# Fitting a minibinder to a plant RNA polymerase subunit

How does a small helical protein settle onto a surface that mixes oily side chains with charged ones? That is the problem on this DNA-directed RNA polymerase subunit from rosids, where strands rich in aromatic and aliphatic residues lie beside loops carrying arginine and lysine. A binder must cover the oily parts without stranding charges away from water.

The target sequence, possibly a single domain: MFLPHKGDILEGVVHHVYRLGVFLRCGPVKYVFLSARKMPNYRYVVGEKPVFLHDDLARIEKDVVVRFEVLGVRWIERREDITKEFMMLASLQGDMLGPVTGPDGLDL

The starting 70-residue minibinder: SARVARLVSKIRKHYSPNAMWLVDEILAAAREEGASARDVARALAHLLRMFKKAFGPLPGDDDDDEEEDN

The predicted pose of the binder on its target:
């Protein structure tokens, strides 16, 4: 069972990039927000394919895998509805966080 | 801005108080970054679209939520 907690280090995939932050999915959790204020040394670069660019040239953009720390976890529900969705706030303020290069091709 | 206020009100009205947690983070980021009302509206509109995808359309559906995301 996937039960994230505050302080966990997880990886998620960016699906939308906005000036104020990025939205990711993390396994079954579809609602992860990584605020720009939690992305030290990144700058937002506007365009048709927006990106957050790190001082060291690392890039956070759509489809990039990002390693993050969970700041908190909450259940969301619609009023008068029993359906609930799990959501998280993320941060890159810890060590060794940010976009990751994962094994994706064995014929590299 | 009237669009930001409308989006916040819609989220607050139709979802549990925990949904405001993400809204409040977006608003806090806007204050720290000096972001425009347009930037705030874009992030909030996306959040609302995600909620609609997860929980279904809202009563009295208003399809104009995307007009400021052009």
């Amino acid at each position: 069972m996937f039960l994230p907690h505050k302080g966990d280090i997880l990886e998620g995939v960016v699906h939308h990039v906005y000036r104020l932050g990025v939205f990711l999915r993390c396994g079954p959790v579809k609602y992860v927000f990584l605020s720009a204020r939690k992305m030290p040394n990144y700058r937002y670069v506007v365009g048709e394919k927006p990106v957050f660019l790190h001082d060291d040239l690392a890039r956070i953009e759509k489809d990039v895998v990002v390693r993050f720390e969970v700041l908190g976890v909450r259940w969301i529900e619609r009023r008068e509805d029993i359906t609930k969705e799990f959501m998280m706030l993320a941060s890159l303020q810890g060590d060794m966080l940010g976009p990751v290069t994962g094994p994706d091709g064995l014929d590299l | 801005s009237a669009r930001v206020a409308r989006l916040v009100s819609k989220i607050r009205k139709h979802y549990s108080p925990n949904a405001m947690w993400l809204v409040d983070e977006i608003l806090a980021a806007a204050r720290e970054e000096g972001a425009s009302a347009r930037d705030v509206a874009r992030a909030l509109a996306h959040l609302l679209r995600m909620f609609k995808k997860a929980f279904g359309p809202l009563p009295g559906d208003d399809d104009d939520d995307e007009e400021e995301d052009n």

All structures and outcomes here come from computation, with no experiment behind them. Each trial mutates the working design, the best so far, and is compared with it. Mutated residues are always the binder's.

## Leu58 to Tyr

Loop residue Leu58 only grazes target Arg78. What does an aromatic ring do here?

Prediction: The ranking hardly moves, and Leu58 stays. Tyrosine makes the same glancing contact.

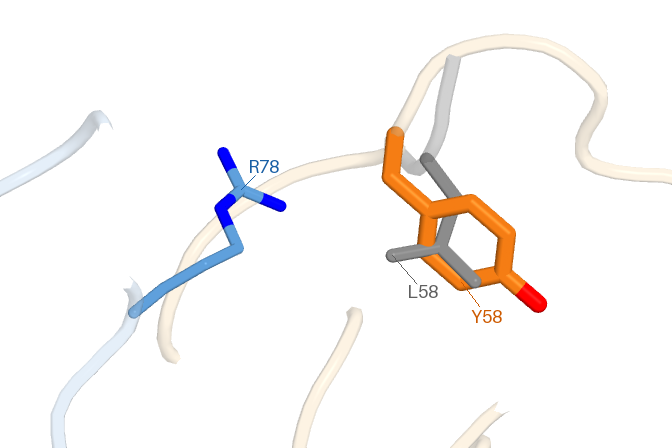
Leu58 to Tyr near target Arg78, with the old side chain gray, the new one orange and target residues blue. Only one of the repeated predictions is pictured each time, with dashes for its possible hydrogen bonds; the text goes by what most predictions agree on, which may be fewer bonds.

## Leu22 to Arg, Arg49 to Lys

Leu22 on helix 2 packs against target Met87 and Leu89, while Arg49 on helix 3 brushes target Tyr18. How do the replacements fare?

Prediction: The pair ranks worse and is dropped. Arg22 hydrogen-bonds to the backbone of target Tyr31 and Met88, and Lys49 makes no lasting contact. Burying a polar group among oily residues may cost more than those bonds repay.

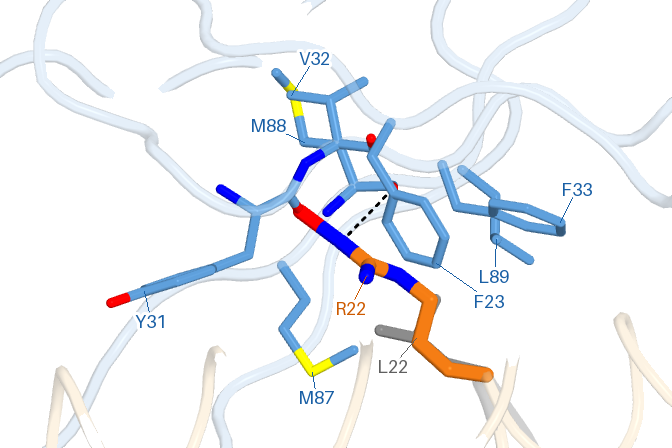
Leu22 to Arg among target Tyr31, Phe33, Met87, Met88 and Leu89.

## His14 to Tyr, Tyr15 to Phe

Both helix 1 residues hydrogen-bond through their backbones to target Arg79, and Tyr15 also leans on target Arg78. Does the choice of ring matter?

Prediction: The variant scores level with the working design and is not kept. The contacts persist, as one might expect of bonds made by the backbone.

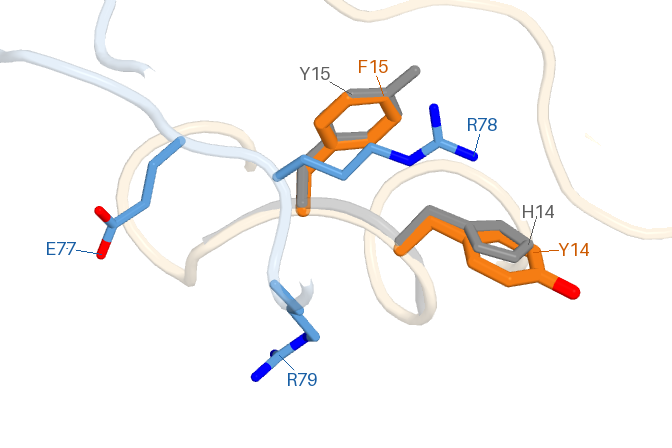
His14 to Tyr and Tyr15 to Phe beside target Glu77, Arg78 and Arg79.

## Leu47 to Lys

Leu47 on helix 3 lightly touches target Phe23. What happens with a positive charge here?

Prediction: The design ranks far worse, and no reliable bound arrangement emerges. So light a contact cannot explain that; perhaps leucine supports the binder's own core.

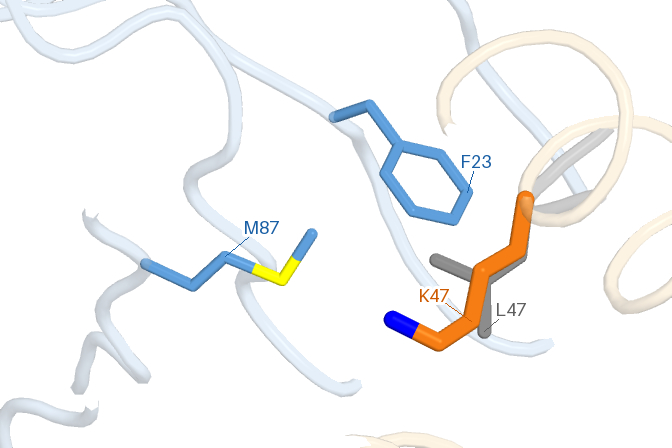
Leu47 to Lys with target Phe23 and Met87.

## Glu33 to Pro, Gly56 to Pro

Glu33 on helix 2 skims target Ala36 and Arg37. The loop backbone at Gly56 hydrogen-bonds to target Arg78. What do two rigid prolines change?

Prediction: The ranking is essentially unchanged, and neither is adopted. Pro56 keeps the backbone bond, while Pro33 has no stable contact. Binder Glu25 loses its polar links to target Ser35 and Arg37, possibly offset by new contacts nearby.

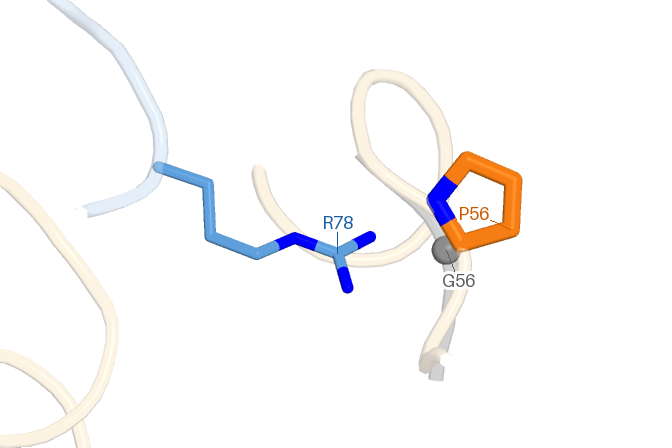
Gly56 to Pro beside target Arg78.

## Leu22 to His, Ala35 to Leu

Leu22 rests on target Met87 and Leu89, and loop residue Ala35 on target Leu20. How does this combination rank?

Prediction: It falls far below the working design. His22, like arginine, bonds to the target backbone from oily surroundings. Leu35 reaches target Arg19 and Leu20, but binder Ala30 and Val40 lose hold of that leucine. Buried polarity, crowding or both could be responsible.

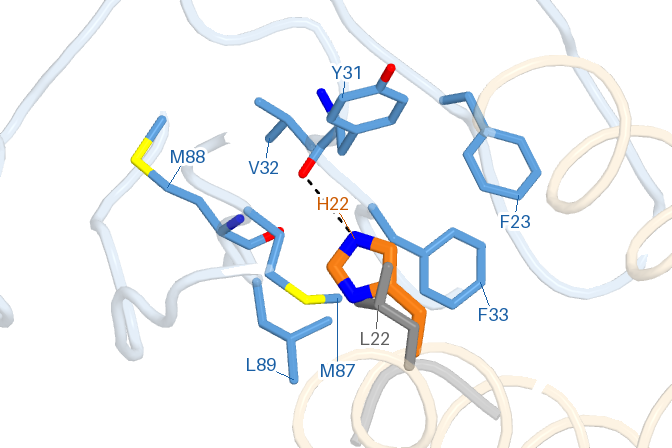
Leu22 to His among target Tyr31, Phe33, Met87, Met88 and Leu89.

## Glu33 to Leu

Glu33 makes only faint contact with target Ala36 and Arg37. What comes of trading its charge for a hydrocarbon?

Prediction: This ranks better, and Leu33 joins the working design. It brushes target Arg19 and Leu20 as well as the old neighbors. Such faint contacts explain little, though leucine may suit the partly oily rim.

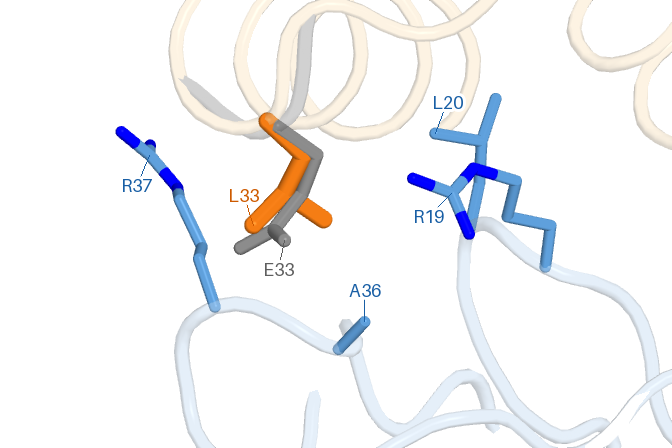
Glu33 to Leu near target Arg19, Leu20, Ala36 and Arg37.

## Trp21 to Met, Asp62 to Asn

Trp21 on helix 2 covers target Gly72, Val73, Arg74, Met87, Met88 and Leu89. Asp62, in the tail, has no steady partner. What follows from a slimmer side chain and one less charge?

Prediction: The pair scores above the working design, and both are carried forward. Met21 retains all those partners except Val73, and binder Leu22 gains target Phe33. Flexible methionine may let the helix settle more closely, though a contribution from Asn62, still free of contacts, cannot be excluded.

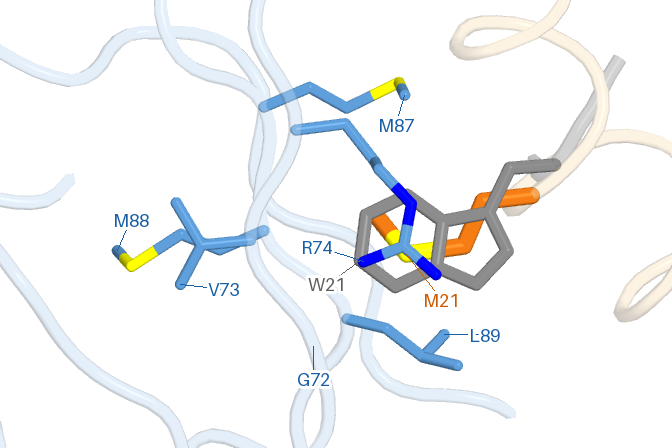
Trp21 to Met against target Gly72, Val73, Arg74, Met87, Met88 and Leu89.

## Asn18 to Trp, Ala43 to Thr

Asn18 on helix 2 touches target Arg74 and hydrogen-bonds to the backbone of target Trp75. Ala43 on helix 3 just reaches target Leu20 and Phe23. How does added bulk fare?

Prediction: The variant ranks better and becomes the working design. Trp18 spreads over target Trp75, Ile76, Glu77 and Met87, while Thr43 meets target Phe23 and Phe33. Extra packing plausibly outweighs the lost hydrogen bonds, but neither mutation can take sole credit.

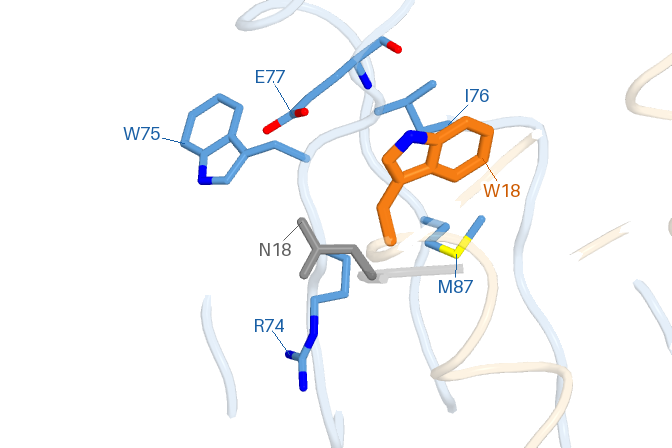
Asn18 to Trp beside target Arg74, Trp75, Ile76, Glu77 and Met87.

## Val40 to Thr

Val40 on helix 3 sits against target Leu20. Does swapping a methyl for a hydroxyl matter?

Prediction: The two rank about equally, so Val40 remains. Threonine keeps the contact, probably because its shape is so similar.

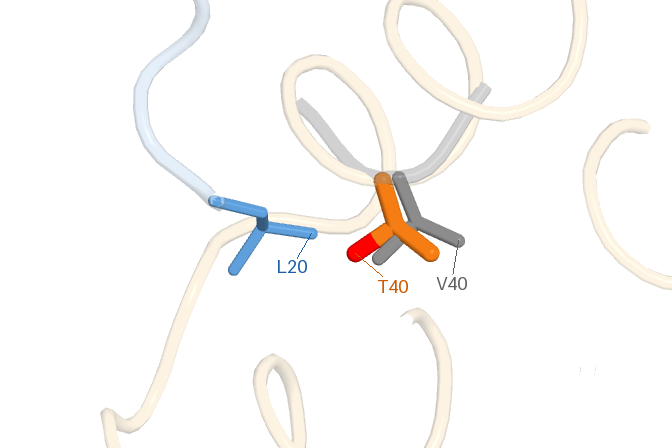
Val40 to Thr against target Leu20.

## Lys13 to Asp, Val40 to Thr

Lys13 on helix 1 now has no regular target partner, and Val40 touches target Leu20. What does a charge reversal do alongside threonine?

Prediction: The score holds steady, and neither mutation is kept. Thr40 still meets target Leu20. Asp13 stays clear of the target, which likely makes its charge unimportant.

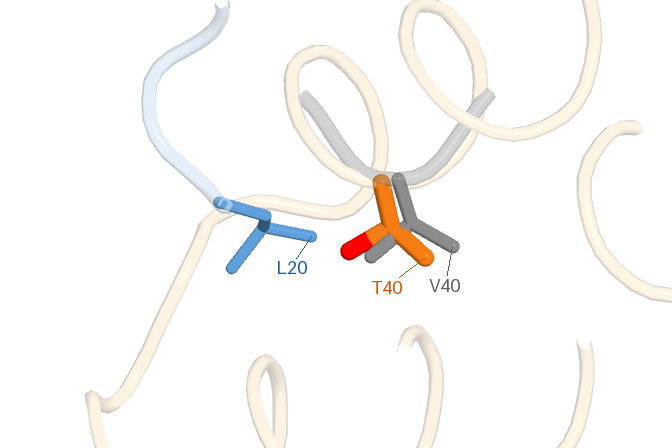
Val40 to Thr beside target Leu20.

## Asp24 to Asn

Asp24 lies on helix 2 without a lasting target contact. Does neutralizing it register?

Prediction: It ranks much the same, and Asp24 stays. Asparagine finds no partner either.

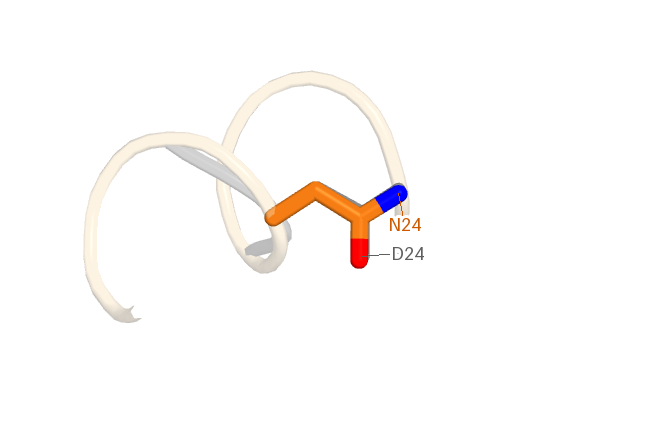
Asp24 to Asn, with no target residue close enough to draw.

## Leu22 to Arg, Leu47 to Glu

Leu22 now packs against target Phe33 and Met87, and Leu47 grazes target Phe23. Can opposite charges stand in for them?

Prediction: The result scores far below the working design. Arg22 bonds to the backbone of target Tyr31, Glu47 hardly touches the target, and binder Trp18 loses target Ile76 and Met87. Both positions probably prefer nonpolar residues, consistent with the earlier trials.

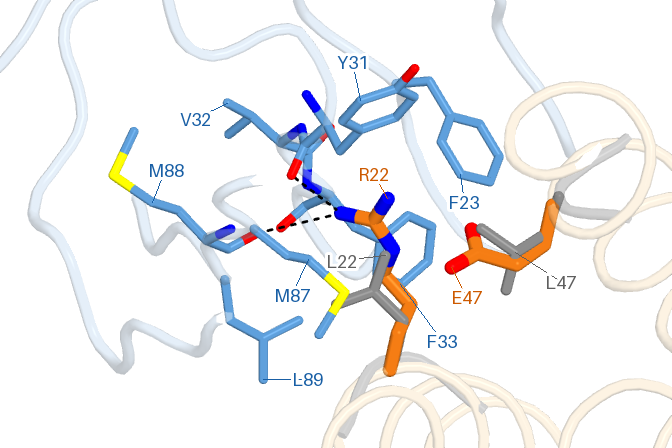
Leu22 to Arg and Leu47 to Glu near target Phe23, Tyr31, Phe33 and Met87.

## Ala29 to Glu, Asp39 to Ile

Ala29 on helix 2 touches target Arg37, and Asp39 on helix 3 lies against target Arg19. What if one acid is added and another removed?

Prediction: This ranks far worse. Glu29 forms a salt bridge with target Arg37, but binder Glu25 loses its own, so the bridge may simply have moved. Ile39 packs on target Arg19 and Leu20, and removing the acid beside that arginine could also hurt.

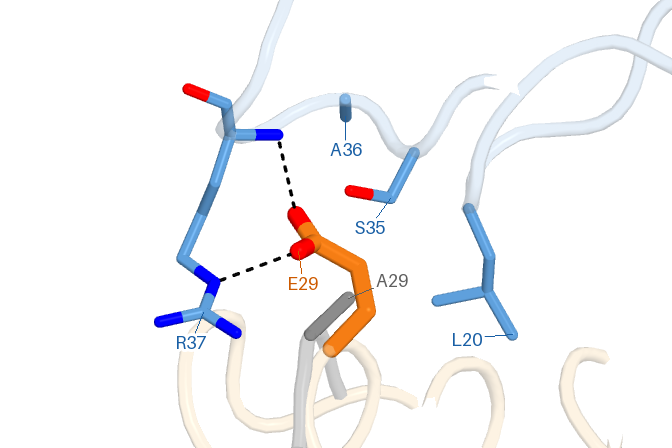
Ala29 to Glu among target Leu20, Ser35, Ala36 and Arg37.

## Arg42 to Lys, Leu47 to Pro

On helix 3, Arg42 packs against target Tyr18 and Leu47 lightly meets target Phe23. How does the helix take these mutations?

Prediction: The ranking drops a long way. Lys42 scarcely reaches target Tyr18. Pro47 packs on target Phe23, but binder Met50 loses that contact. Proline may distort the helix, although the lysine could share the blame.

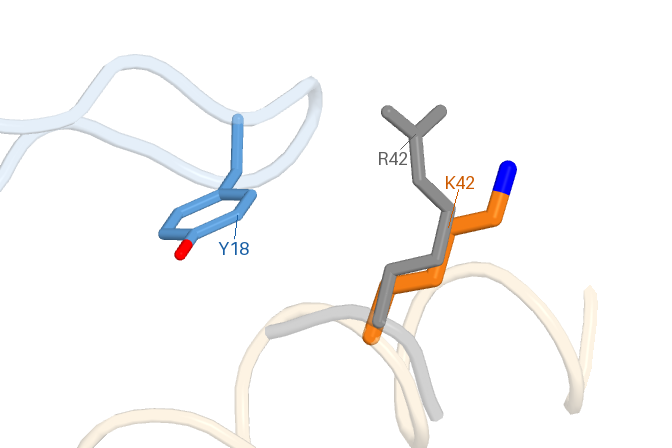
Arg42 to Lys beside target Tyr18.

## Thr43 to Leu

Thr43 nestles against target Phe23 and Phe33. What does a larger, oilier residue do?

Prediction: Leucine ranks worse. It adds target Tyr18 and Leu20 to its partners, yet binder Val40, Met50 and Ala54 each lose a contact. The extra bulk seems to nudge helix 3 out of place.

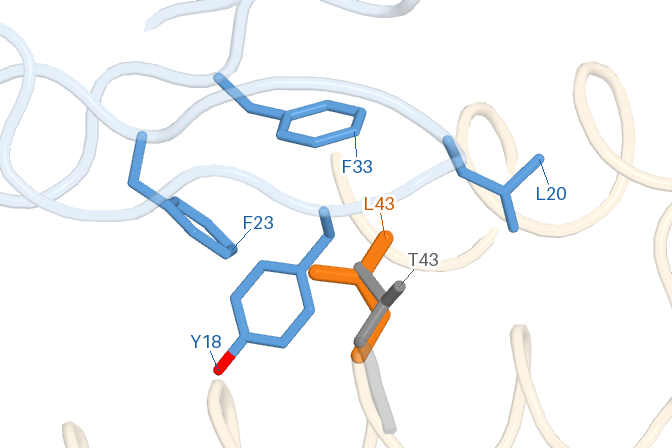
Thr43 to Leu among target Tyr18, Leu20, Phe23 and Phe33.

## Met21 to Val, Leu33 to Phe

Met21 spans target Gly72 to Arg74 and Met87 to Leu89, while Leu33 rests on target Ala36. What happens when one shrinks and the other grows?

Prediction: The pair lands far below the working design. Phe33 on the binder adds target Arg37, but Val21 retains only target Arg74. Valine's short reach is a likely cause, though it is not tested alone.

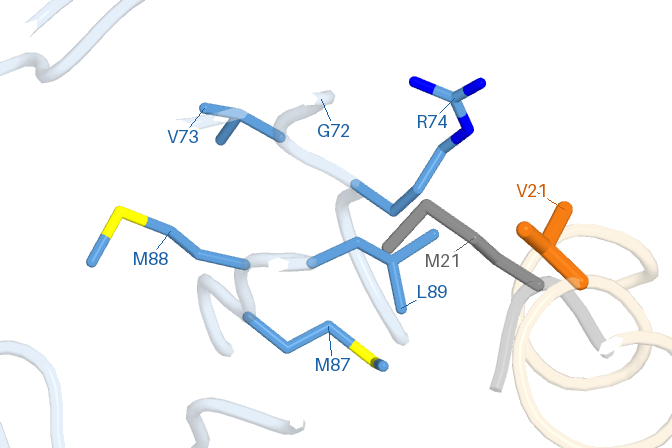
Met21 to Val with target Gly72, Val73, Arg74, Met87, Met88 and Leu89.

## Glu25 to Ile, Leu33 to Val

Glu25 on helix 2 packs against target Phe33 and Leu89, hydrogen-bonds to target Ser35 and pairs with target Arg37. Leu33 touches target Ala36. How do two branched hydrocarbons compare?

Prediction: They rank far worse. Ile25 keeps the oily contacts but neither polar link, and Val33 loses target Ala36. The missing links may matter, although the proline trial lost them without penalty, so the cause is uncertain.

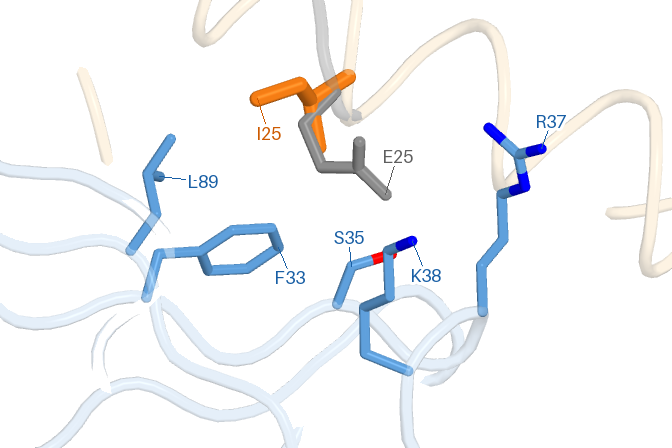
Glu25 to Ile near target Phe33, Ser35, Arg37, Lys38 and Leu89.

## Glu32 to Tyr, Thr43 to Tyr

Glu32 on helix 2 forms a salt bridge with target Arg37, and Thr43 contacts target Phe23 and Phe33. What do tyrosines bring?

Prediction: The variant scores far below the working design. Tyr32 touches the arginine without the bridge. Tyr43 extends to target Tyr18, Leu20 and Gly21, while binder Ala35 and Asp39 lose contacts. Crowding, as suspected with Leu43, may compound the lost charge pair.

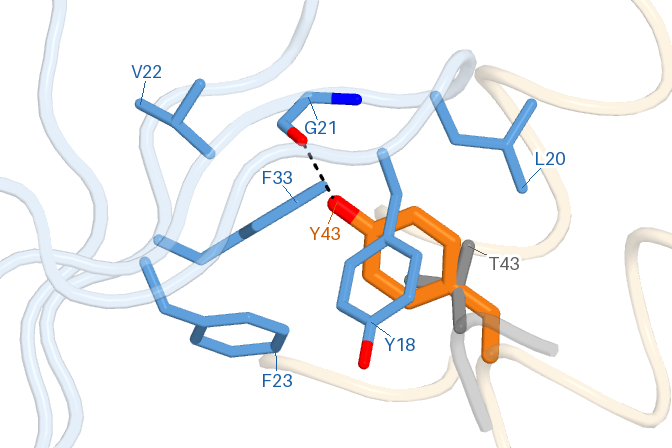
Thr43 to Tyr among target Tyr18, Leu20, Gly21, Phe23 and Phe33.

## The resulting design

The best design overall carries Asn18 to Trp, Trp21 to Met, Glu33 to Leu, Ala43 to Thr and Asp62 to Asn. It ranks far better than the start, with a confidently predicted interface.

Its sequence: SARVARLVSKIRKHYSPWAMMLVDEILAAARELGASARDVARTLAHLLRMFKKAFGPLPGDNDDDEEEDN

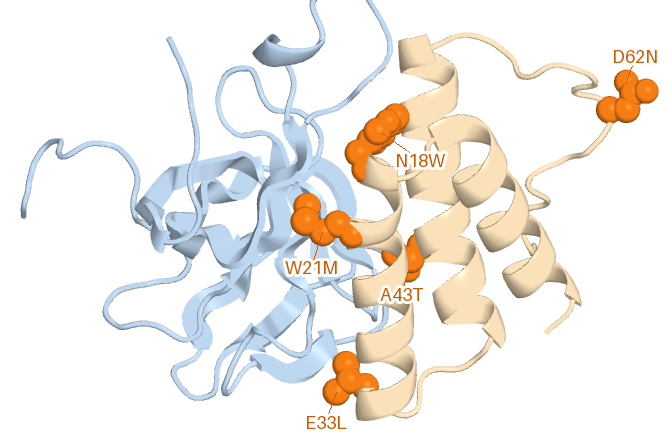
The final complex, with the target pale blue, the binder pale orange and side chains that differ from the start as orange spheres.

## What this target wants

The predictions favor nonpolar coverage from helix 2: a broad ring at binder position 18 over target Trp75 and Ile76, a long, flexible side chain at 21 across target Met87 to Leu89, and leucine at 22 against target Phe33. At the rim, they favor leucine at 33 and keeping Glu25 and Glu32 beside target Arg37.

On helix 3, they favor a compact residue such as threonine at 43 and leucine at 47, with binder His46 and Met50 covering target Phe23. They disfavor designs with polar residues at 22, charge or proline at 47, a short side chain at 21 or bulk at 43, although several of those lessons rest on paired mutations.